# Nanobody variants against tubulin-specific chaperone A

Target, tubulin-specific chaperone A from Mucoromycota: MSLRDLKIKTGVVVRLSKEEKSYHKEVEDQEKRIEKLAANGADSAVLNKEKEVLEESQRMIPDVQKRLKGAYEELRNLVNQKNPSWIGTKELTEAEKTLENVGSEIGAQNQK

Starting nanobody (VHH): QWQLVESGGGLVQAGGSLRLSCTASGRTLSIVNIGWYRQTAGNEREWVAFINMIDNINYADSVKGRFTISRDNAKNTVYLQMNSLKPEDTAVYYCARLYSSNPNNTRGAGWGQGTPVTVSS

The two are predicted to dock like this:
């Protein structure tokens, strides 16, 4: 496994972490949009269409979380090989920082 | 943002019933996924029941036929009717708003503070 492979796998974790956060924001934004439309008297056909959009966004979250968990574990396993030629490299430092940040965010979701 | 409040817990004899309530202030429960969970000391929270915005409902096997989740949109309230209670149902019960349609996915969920339920034999 090369430093290029380490850098690529780090990037996948960063990308998926940002994608998950983006879906959570989309869900929150769509909920507020529906609440505003309802308060302004939108009819049921409009509200039902907006709820369908909300349901679609909610369904995306389990998929991205599964992919994030897999990518995180793969990166962690790679770092845990303890390749001595990577010591002191920027790529290893970034991978370790990424594992720490994403691991903390997973724990910060109040599981256990 | 999400301030969920559970109520209706207490002490009840085995075979008895309780109805738990989950309310929110300032936000609309009818457009979110709501789950009920329970937790005993030293254990992870266990999923109990789920309802989504179109009233698709699911239960954990351990409570099917005894528990019923429902929603009253006019009162902005989700209920958990618990019948035929057993000592094994003793726990702190939590409601949660979920971002996901999968009740086992609680990442980012908004939780209430819990309502304790004790079922005595």
């Amino acid at each position: 496994m090369s430093l290029r492979d380490l850098k690529i796998k780090t990037g996948v974790v960063v990308r998926l972490s940002k994608e998950e956060k983006s879906y959570h924001k989309e869900v929150e934004d769509q909920e507020k949009r529906i609440e505003k439309l309802a308060a302004n008297g939108a009819d049921s056909a409009v509200l039902n269409k907006e709820k369908e959009v909300l349901e679609e966004s909610q369904r995306m979250i389990p998929d991205v979380q599964k992919r994030l968990k897999g990518a995180y574990e793969e990166l962690r396993n790679l770092v845990n090989q303890k390749n001595p030629s990577w010591i002191g490299t920027k790529e290893l430092t970034e991978a370790e920082k990424t594992l720490e940040n994403v691991g903390s965010e997973i724990g910060a979701q109040n599981q256990k | 943002q999400w301030q969920l409040v559970e109520s209706g817990g207490g002490l009840v004899q085995a075979g008895g019933s309780l109805r738990l309530s989950c309310t929110a202030s300032g936000r609309t429960l009818s457009i979110v996924n709501i789950g009920w969970y329970r937790q005993t000391a030293g254990n992870e929270r266990e999923w109990v029941a789920f309802i989504n915005m179109i009233d698709n409902i699911n239960y954990a096997d351990s409570v099917k036929g005894r528990f019923t989740i429902s929603r009253d949109n006019a009162k902005n309230t989700v209920y958990l009717q618990m019948n035929s209670l057993k000592p094994e149902d003793t726990a702190v019960y939590y409601c949660a708003r979920l971002y996901s349609s999968n009740p086992n996915n609680t990442r980012g969920a908004g939780w209430g503070q819990g309502t304790p339920v004790t079922v005595s034999s």

The site is helical and rich in glutamate. It includes target E20, H24, V27, E28, E31, I34 and E35, a second stretch from K51 to Q65, and residues around I106. Numbering runs sequentially along each chain and follows no antibody scheme.

All complexes here are modelled, so both contacts and binding outcomes are predictions rather than measurements. Each variant is compared with the parent sequence, meaning the best design up to that point.

## I31→V

Shortening CDR1 residue I31 to valine improves predicted binding. Both side chains rest against target E31, I34 and E35, so the contacts do not explain the gain. Valine may fit more easily while keeping a branched, nonpolar shape. V31 enters the parent sequence.

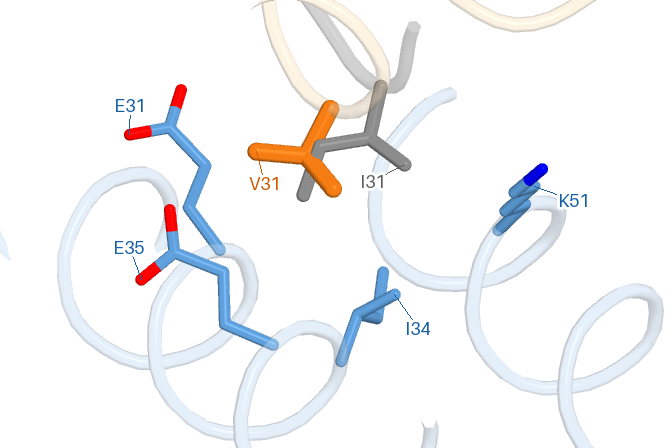
I31→V, with the old side chain in gray, the new one in orange, and target E31, I34, E35 and K51 in blue. Throughout, dashed lines are the polar contacts of just the one model drawn; only those that persist from model to model count as bonds in the text.

## R107→S

With serine replacing R107 in CDR3, predicted affinity falls sharply. The arginine forms salt bridges with target E20 and E105, hydrogen-bonds to the E105 backbone, and lies against Q65 and I106. Serine has neither its charge nor its reach, and the variant cannot be placed reliably on the target. R107 stays.

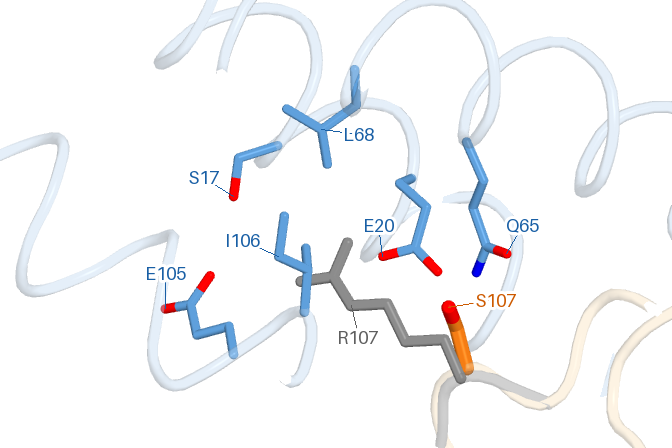
R107→S overlaid on the parent pose, near target E20, Q65, E105 and I106.

## S100→T

The CDR3 mutation S100→T is predicted to stabilize the complex greatly. Serine touches target P62, whereas threonine, with one more methyl group, also reaches I61. Elsewhere, binder R27 gains contact with target K32, while binder N102 leaves target P62 and binder R107 loses its packing and backbone hydrogen bond with target E105. Better coverage of the nonpolar I61/P62 patch probably outweighs those losses. T100 is carried forward.

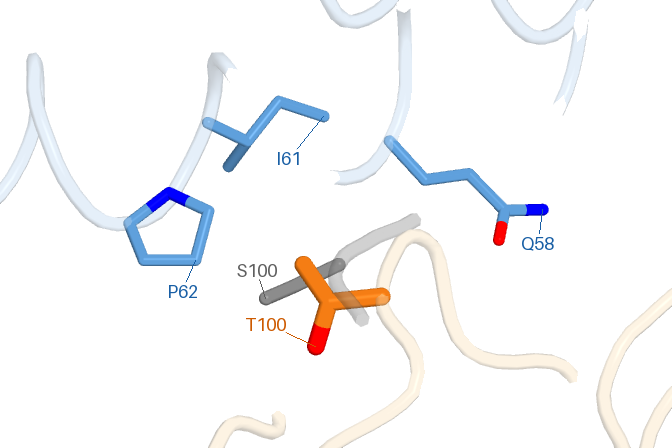
S100→T beside target Q58, I61 and P62.

## R97→S

Predicted binding is strongly reduced when CDR3 residue R97 becomes serine. The arginine pairs with target E31 in a salt bridge that a short, neutral side chain cannot make. No dependable binding arrangement emerges, and the parent sequence keeps R97.

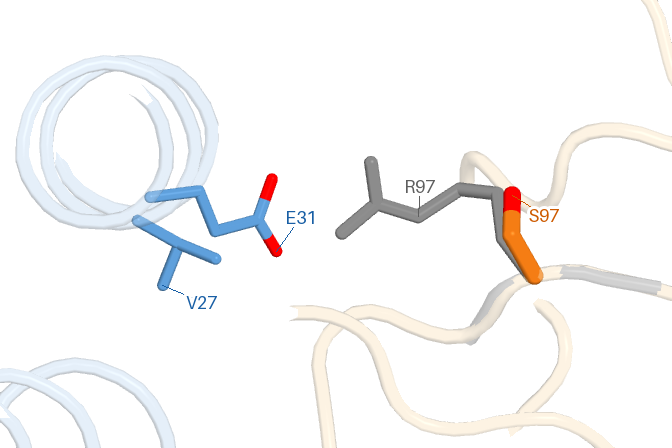
R97→S overlaid on the parent pose, near target V27 and E31.

## Y99→V

The modelled interface deteriorates markedly with Y99→V in CDR3. Tyrosine spans target H24, V27 and E28 and hydrogen-bonds to E28. Valine keeps H24 and picks up target I61, but appears too short to cover the same stretch of helix and has no hydroxyl. Binder V31 also loses contact with target E31. Y99 is retained.

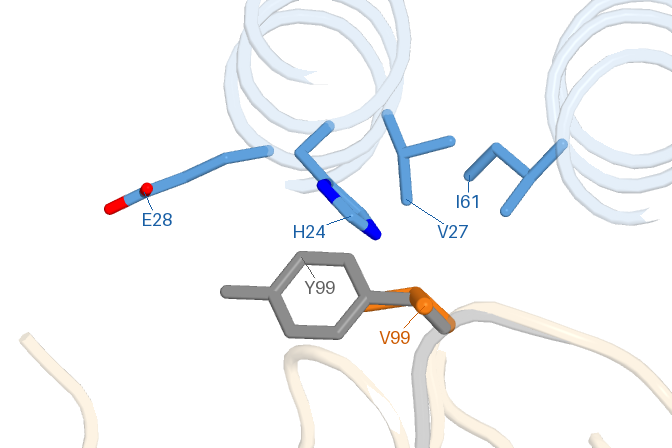
Y99→V among target H24, V27, E28 and I61.

## Y99→L and N105→S

Together, Y99→L and N105→S in CDR3 reduce predicted binding. Leucine still meets target H24 and V27 but gives up the packing and hydrogen bond with E28. Serine preserves the hydrogen bond that binder N105 makes to target Q65. This makes position 99 the likelier cause, although the pair does not separate the effects. Neither mutation is kept.

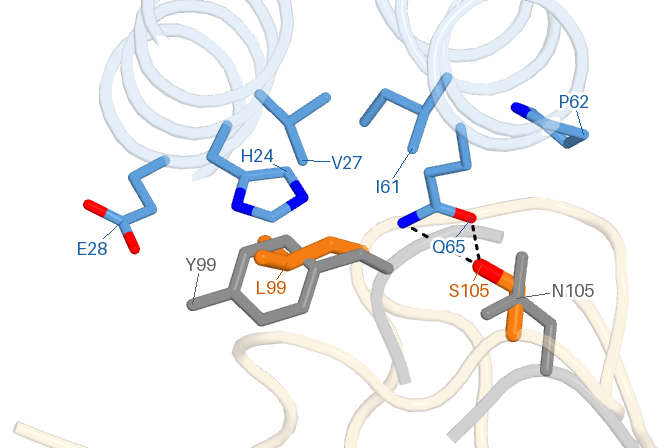
Y99→L and N105→S with target H24, V27, E28 and Q65.

## R27→Y and V31→R

Combining R27→Y and V31→R in CDR1 is predicted to destabilize the complex severely. In the parent sequence, R27 forms salt bridges with target E31 and E35, and V31 sits against those residues and target I34. The variant removes the first charge, puts a bulky one in a compact packing position, and yields no trustworthy pose. Either mutation could be responsible, and both are dropped.

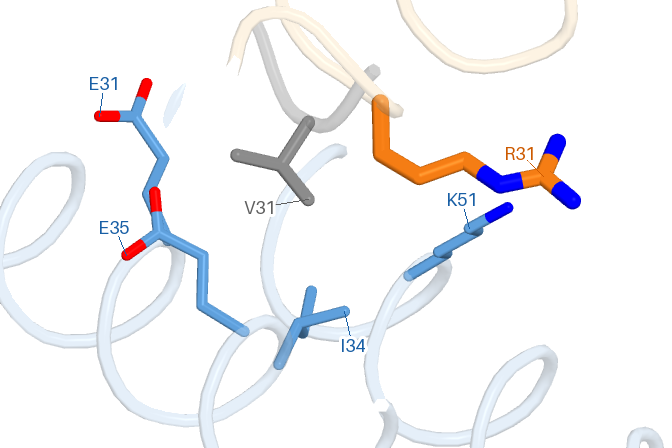
V31→R overlaid on the parent pose, near target E31, I34, E35 and K51.

## R107→H

Histidine in place of R107 lowers predicted affinity substantially. The salt bridge to target E20 becomes a hydrogen bond, and packing shifts from target Q65 and I106 to Q109. Shorter and mostly uncharged, histidine seems a poor substitute beside this glutamate. Arginine remains.

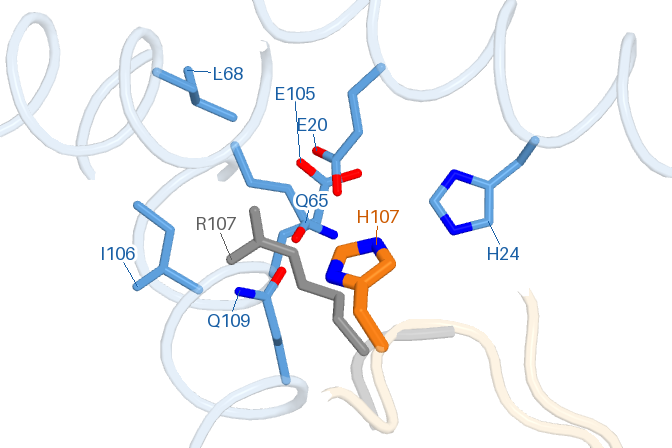
R107→H with target E20, Q65, I106 and Q109.

## N33→S

Predicted affinity falls with N33→S in CDR1. Both residues hydrogen-bond to target Q58. Binder M53 and I54 gain contacts around target K51, while binder R27 loses target K32. These shifts offer no clear explanation, though asparagine's longer amide may give better bond geometry. The parent sequence keeps N33.

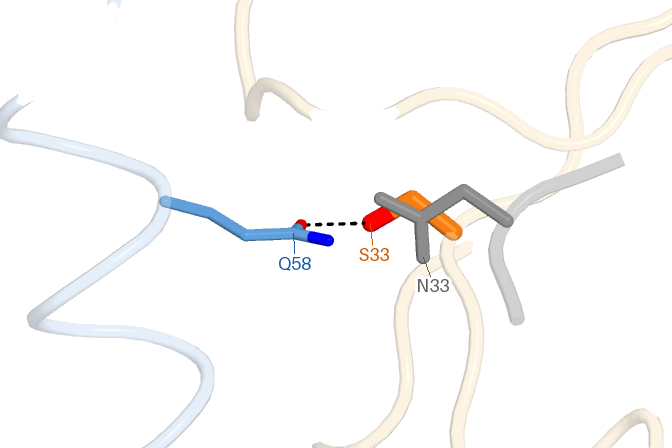
N33→S next to target Q58.

## T28→I and R107→G

With T28→I in CDR1 and R107→G in CDR3, predicted binding is greatly reduced. Binder T28 normally contacts target E35 through packing and a backbone hydrogen bond, and glycine removes the whole side chain that engages target E20, Q65 and I106. The variant's placement is uncertain. Judging by the single mutations at 107, losing arginine could suffice, so the effect of I28 is unknown. Neither is adopted.

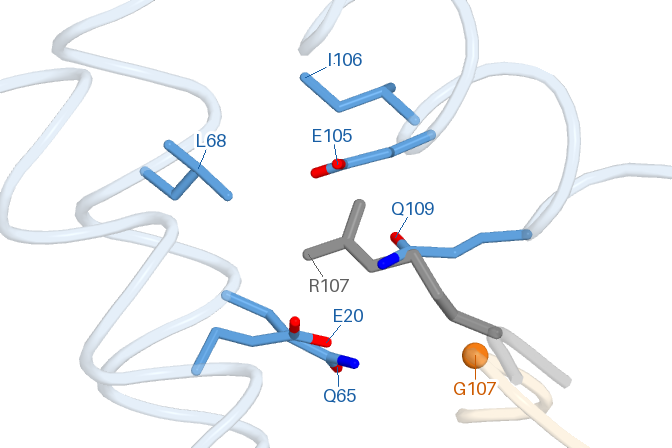
R107→G with target E20, Q65, E105 and I106.

## R97→L

Replacing R97 with leucine makes predicted affinity fall steeply. The model finds no convincing complex. Leucine offers more bulk than serine but is equally unable to pair with target E31, which suggests that this position needs the charge. R97 stays.

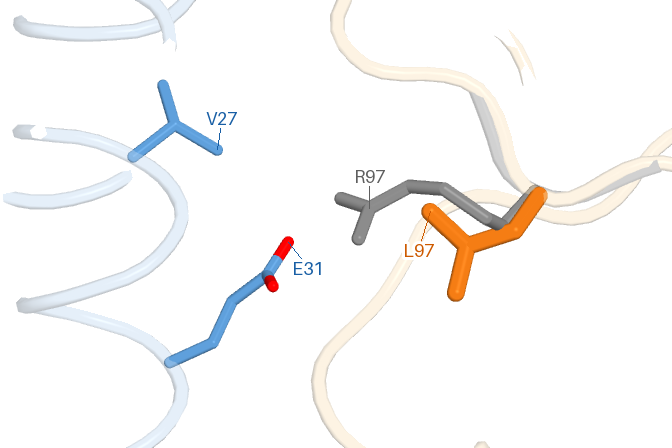
R97→L overlaid on the parent pose, beside target V27 and E31.

## R107→D

The charge reversal R107→D is predicted to destabilize the complex strongly. It removes the salt bridge to target E20 and would put a carboxylate near both E20 and E105, where repulsion is likely. No reliable pose results, and the parent sequence is unchanged.

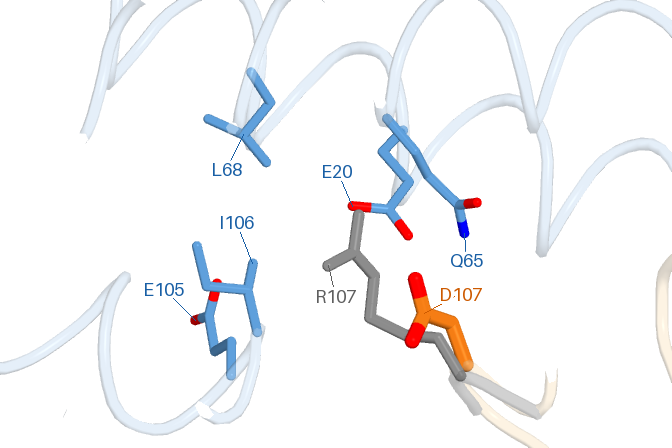
R107→D overlaid on the parent pose, among target E20, Q65, E105 and I106.

## T100→V and S101→G

The modelled interface improves with T100→V and S101→G in CDR3. Valine keeps threonine's contacts with target I61 and P62 and swaps a hydroxyl for a methyl, which plausibly suits that nonpolar patch. Binder residue 101 only grazes target Q58 in either form, though glycine could let the loop settle differently.

Binder V31 and M53 gain contacts with target L54 and K51, respectively. Binder T28 loses its backbone hydrogen bond to target E35, and binder V32 leaves target E31. The gain cannot be assigned to one mutation, and both join the parent sequence.

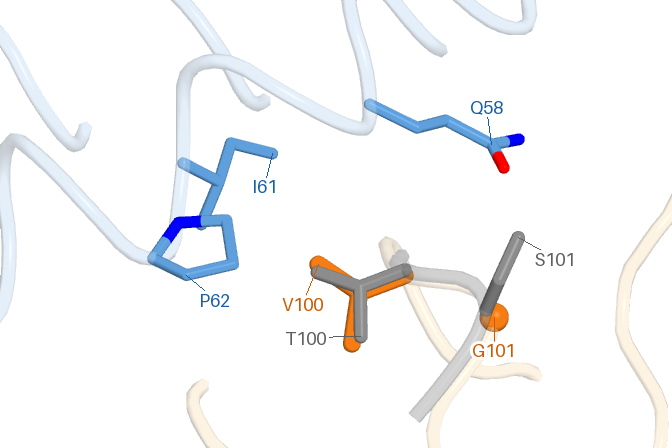
T100→V and S101→G beside target Q58, I61 and P62.

## G108→E

Predicted binding is much reduced by G108→E in CDR3. Glycine makes only glancing contact with target H24, yet the variant has no well-defined binding mode. Glutamate might crowd the interface, strain the loop next to binder R107, or be repelled by the acidic surface. G108 is kept.

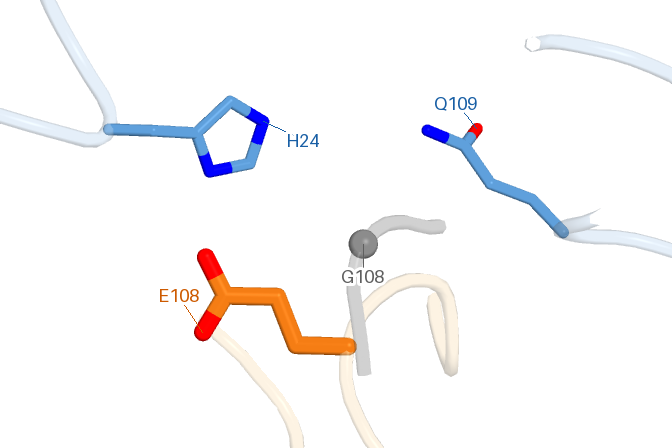
G108→E near target H24 and Q109.

## Y99→N

Asparagine in place of Y99 causes a large fall in predicted affinity. It touches and hydrogen-bonds to target H24 but loses V27 and E28. Taken with the valine and leucine variants, this suggests that the site favors tyrosine's combination of a broad ring and a distant hydroxyl. Y99 remains.

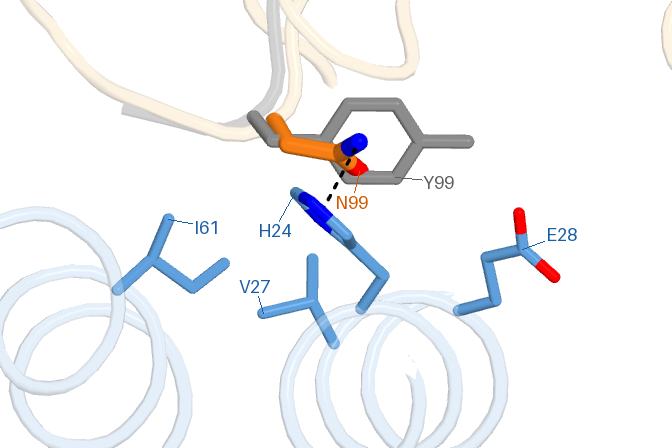
Y99→N among target H24, V27, E28 and I61.

## G108→A

The mutation G108→A is predicted to destabilize the complex greatly. Alanine adds just a methyl near target H24, yet the binder again cannot be positioned with confidence. Charge alone therefore cannot explain both results at 108. Tight space or a backbone shape that favors glycine would fit both, and glycine stays.

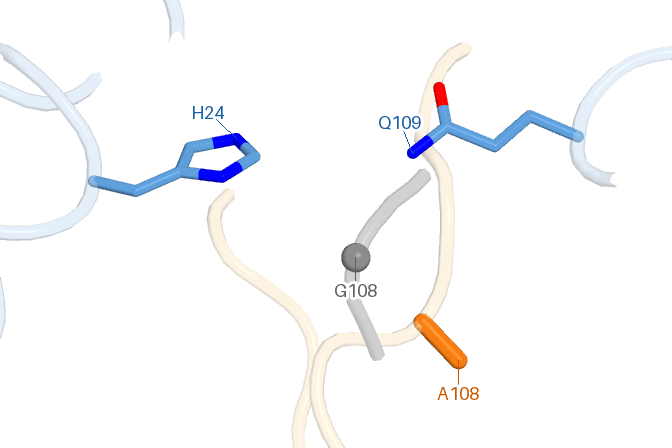
G108→A overlaid on the parent pose, near target H24 and Q109.

## V31→A

When V31 in CDR1 becomes alanine, the modelled interface deteriorates sharply. Valine now nestles among target E31, I34, K51 and L54, whereas alanine reaches only I34. Since isoleucine also ranks below valine, this spot seems to prefer an intermediate size. The parent sequence retains V31.

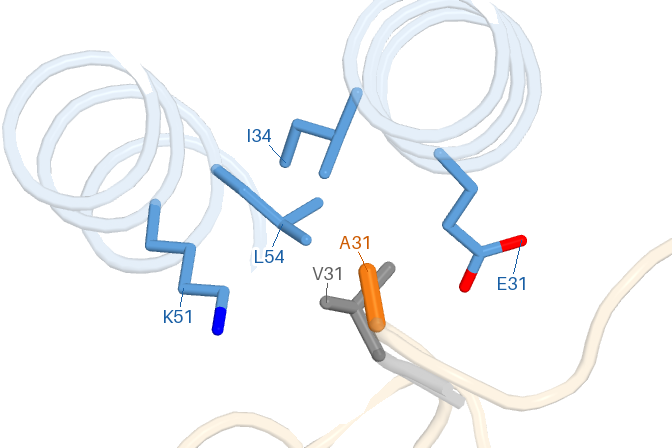
V31→A with target E31, I34, K51 and L54.

## R107→K

Lysine in place of R107 strongly reduces predicted binding. Although still positive, it loses the salt bridge with target E20 and the contacts with Q65 and I106, resting on target Q109 instead. Charge is apparently insufficient without arginine's reach and flat guanidinium group. The mutation is not kept.

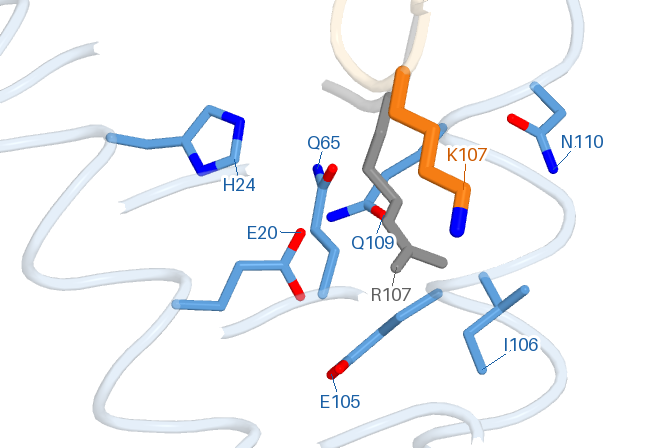
R107→K with target E20, Q65, I106 and Q109.

## R107→L

Predicted affinity falls heavily with R107→L. Leucine lies against target H24, Q65 and Q109 but loses E20 and I106. Nonpolar packing does not seem to replace the salt bridge, even with binder T28 and V31 regaining contacts to target E35. R107 stays.

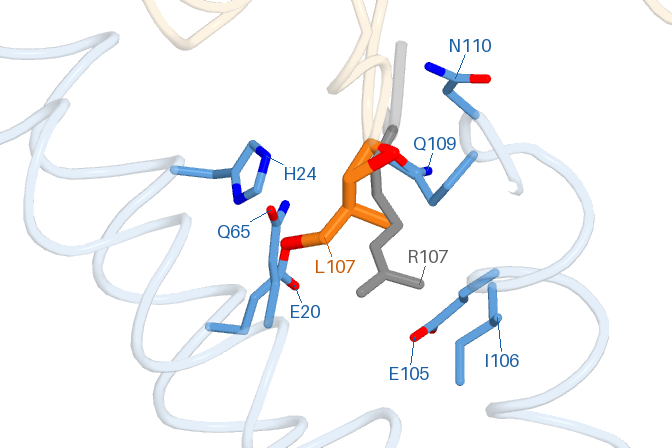
R107→L among target E20, H24, Q65, I106 and Q109.

## The resulting design

The best design carries I31→V, S100→V and S101→G. Its predicted binding is greatly improved over the start, and its interface is modelled with confidence.

Final sequence: QWQLVESGGGLVQAGGSLRLSCTASGRTLSVVNIGWYRQTAGNEREWVAFINMIDNINYADSVKGRFTISRDNAKNTVYLQMNSLKPEDTAVYYCARLYVGNPNNTRGAGWGQGTPVTVSS

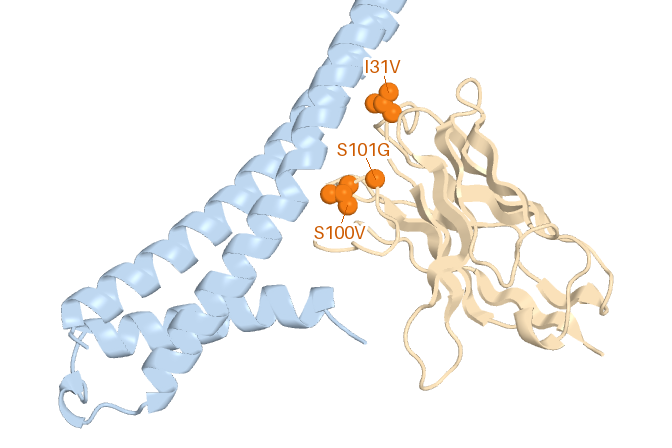
The final complex, with the target in pale blue, the binder in pale orange, and side chains that differ from the start as orange spheres.

## What this target wants from a binder

The predictions favor arginines facing the target's glutamates: binder R97 against target E31, and binder R107 against target E20. Binder R27 also bridges target E31 and E35, although it is never mutated alone. Tyrosine is preferred at binder position 99, where it covers target H24, V27 and E28 and hydrogen-bonds to E28.

Compact, branched side chains suit the packing positions, with valine at binder 31 near target I34 and L54, and threonine or valine at binder 100 over target I61 and P62. V100 is tested only together with G101. Asparagine is favored over serine at binder 33, opposite target Q58. Binder M53 on target K51, L54 and E55, binder T28 on target E35, and binder N105 on target Q65 complete the modelled interface, but their individual contributions are untested.

The predictions argue against replacing R97 or R107 (even with lysine at 107), shrinking Y99 or V31, and adding a side chain at G108.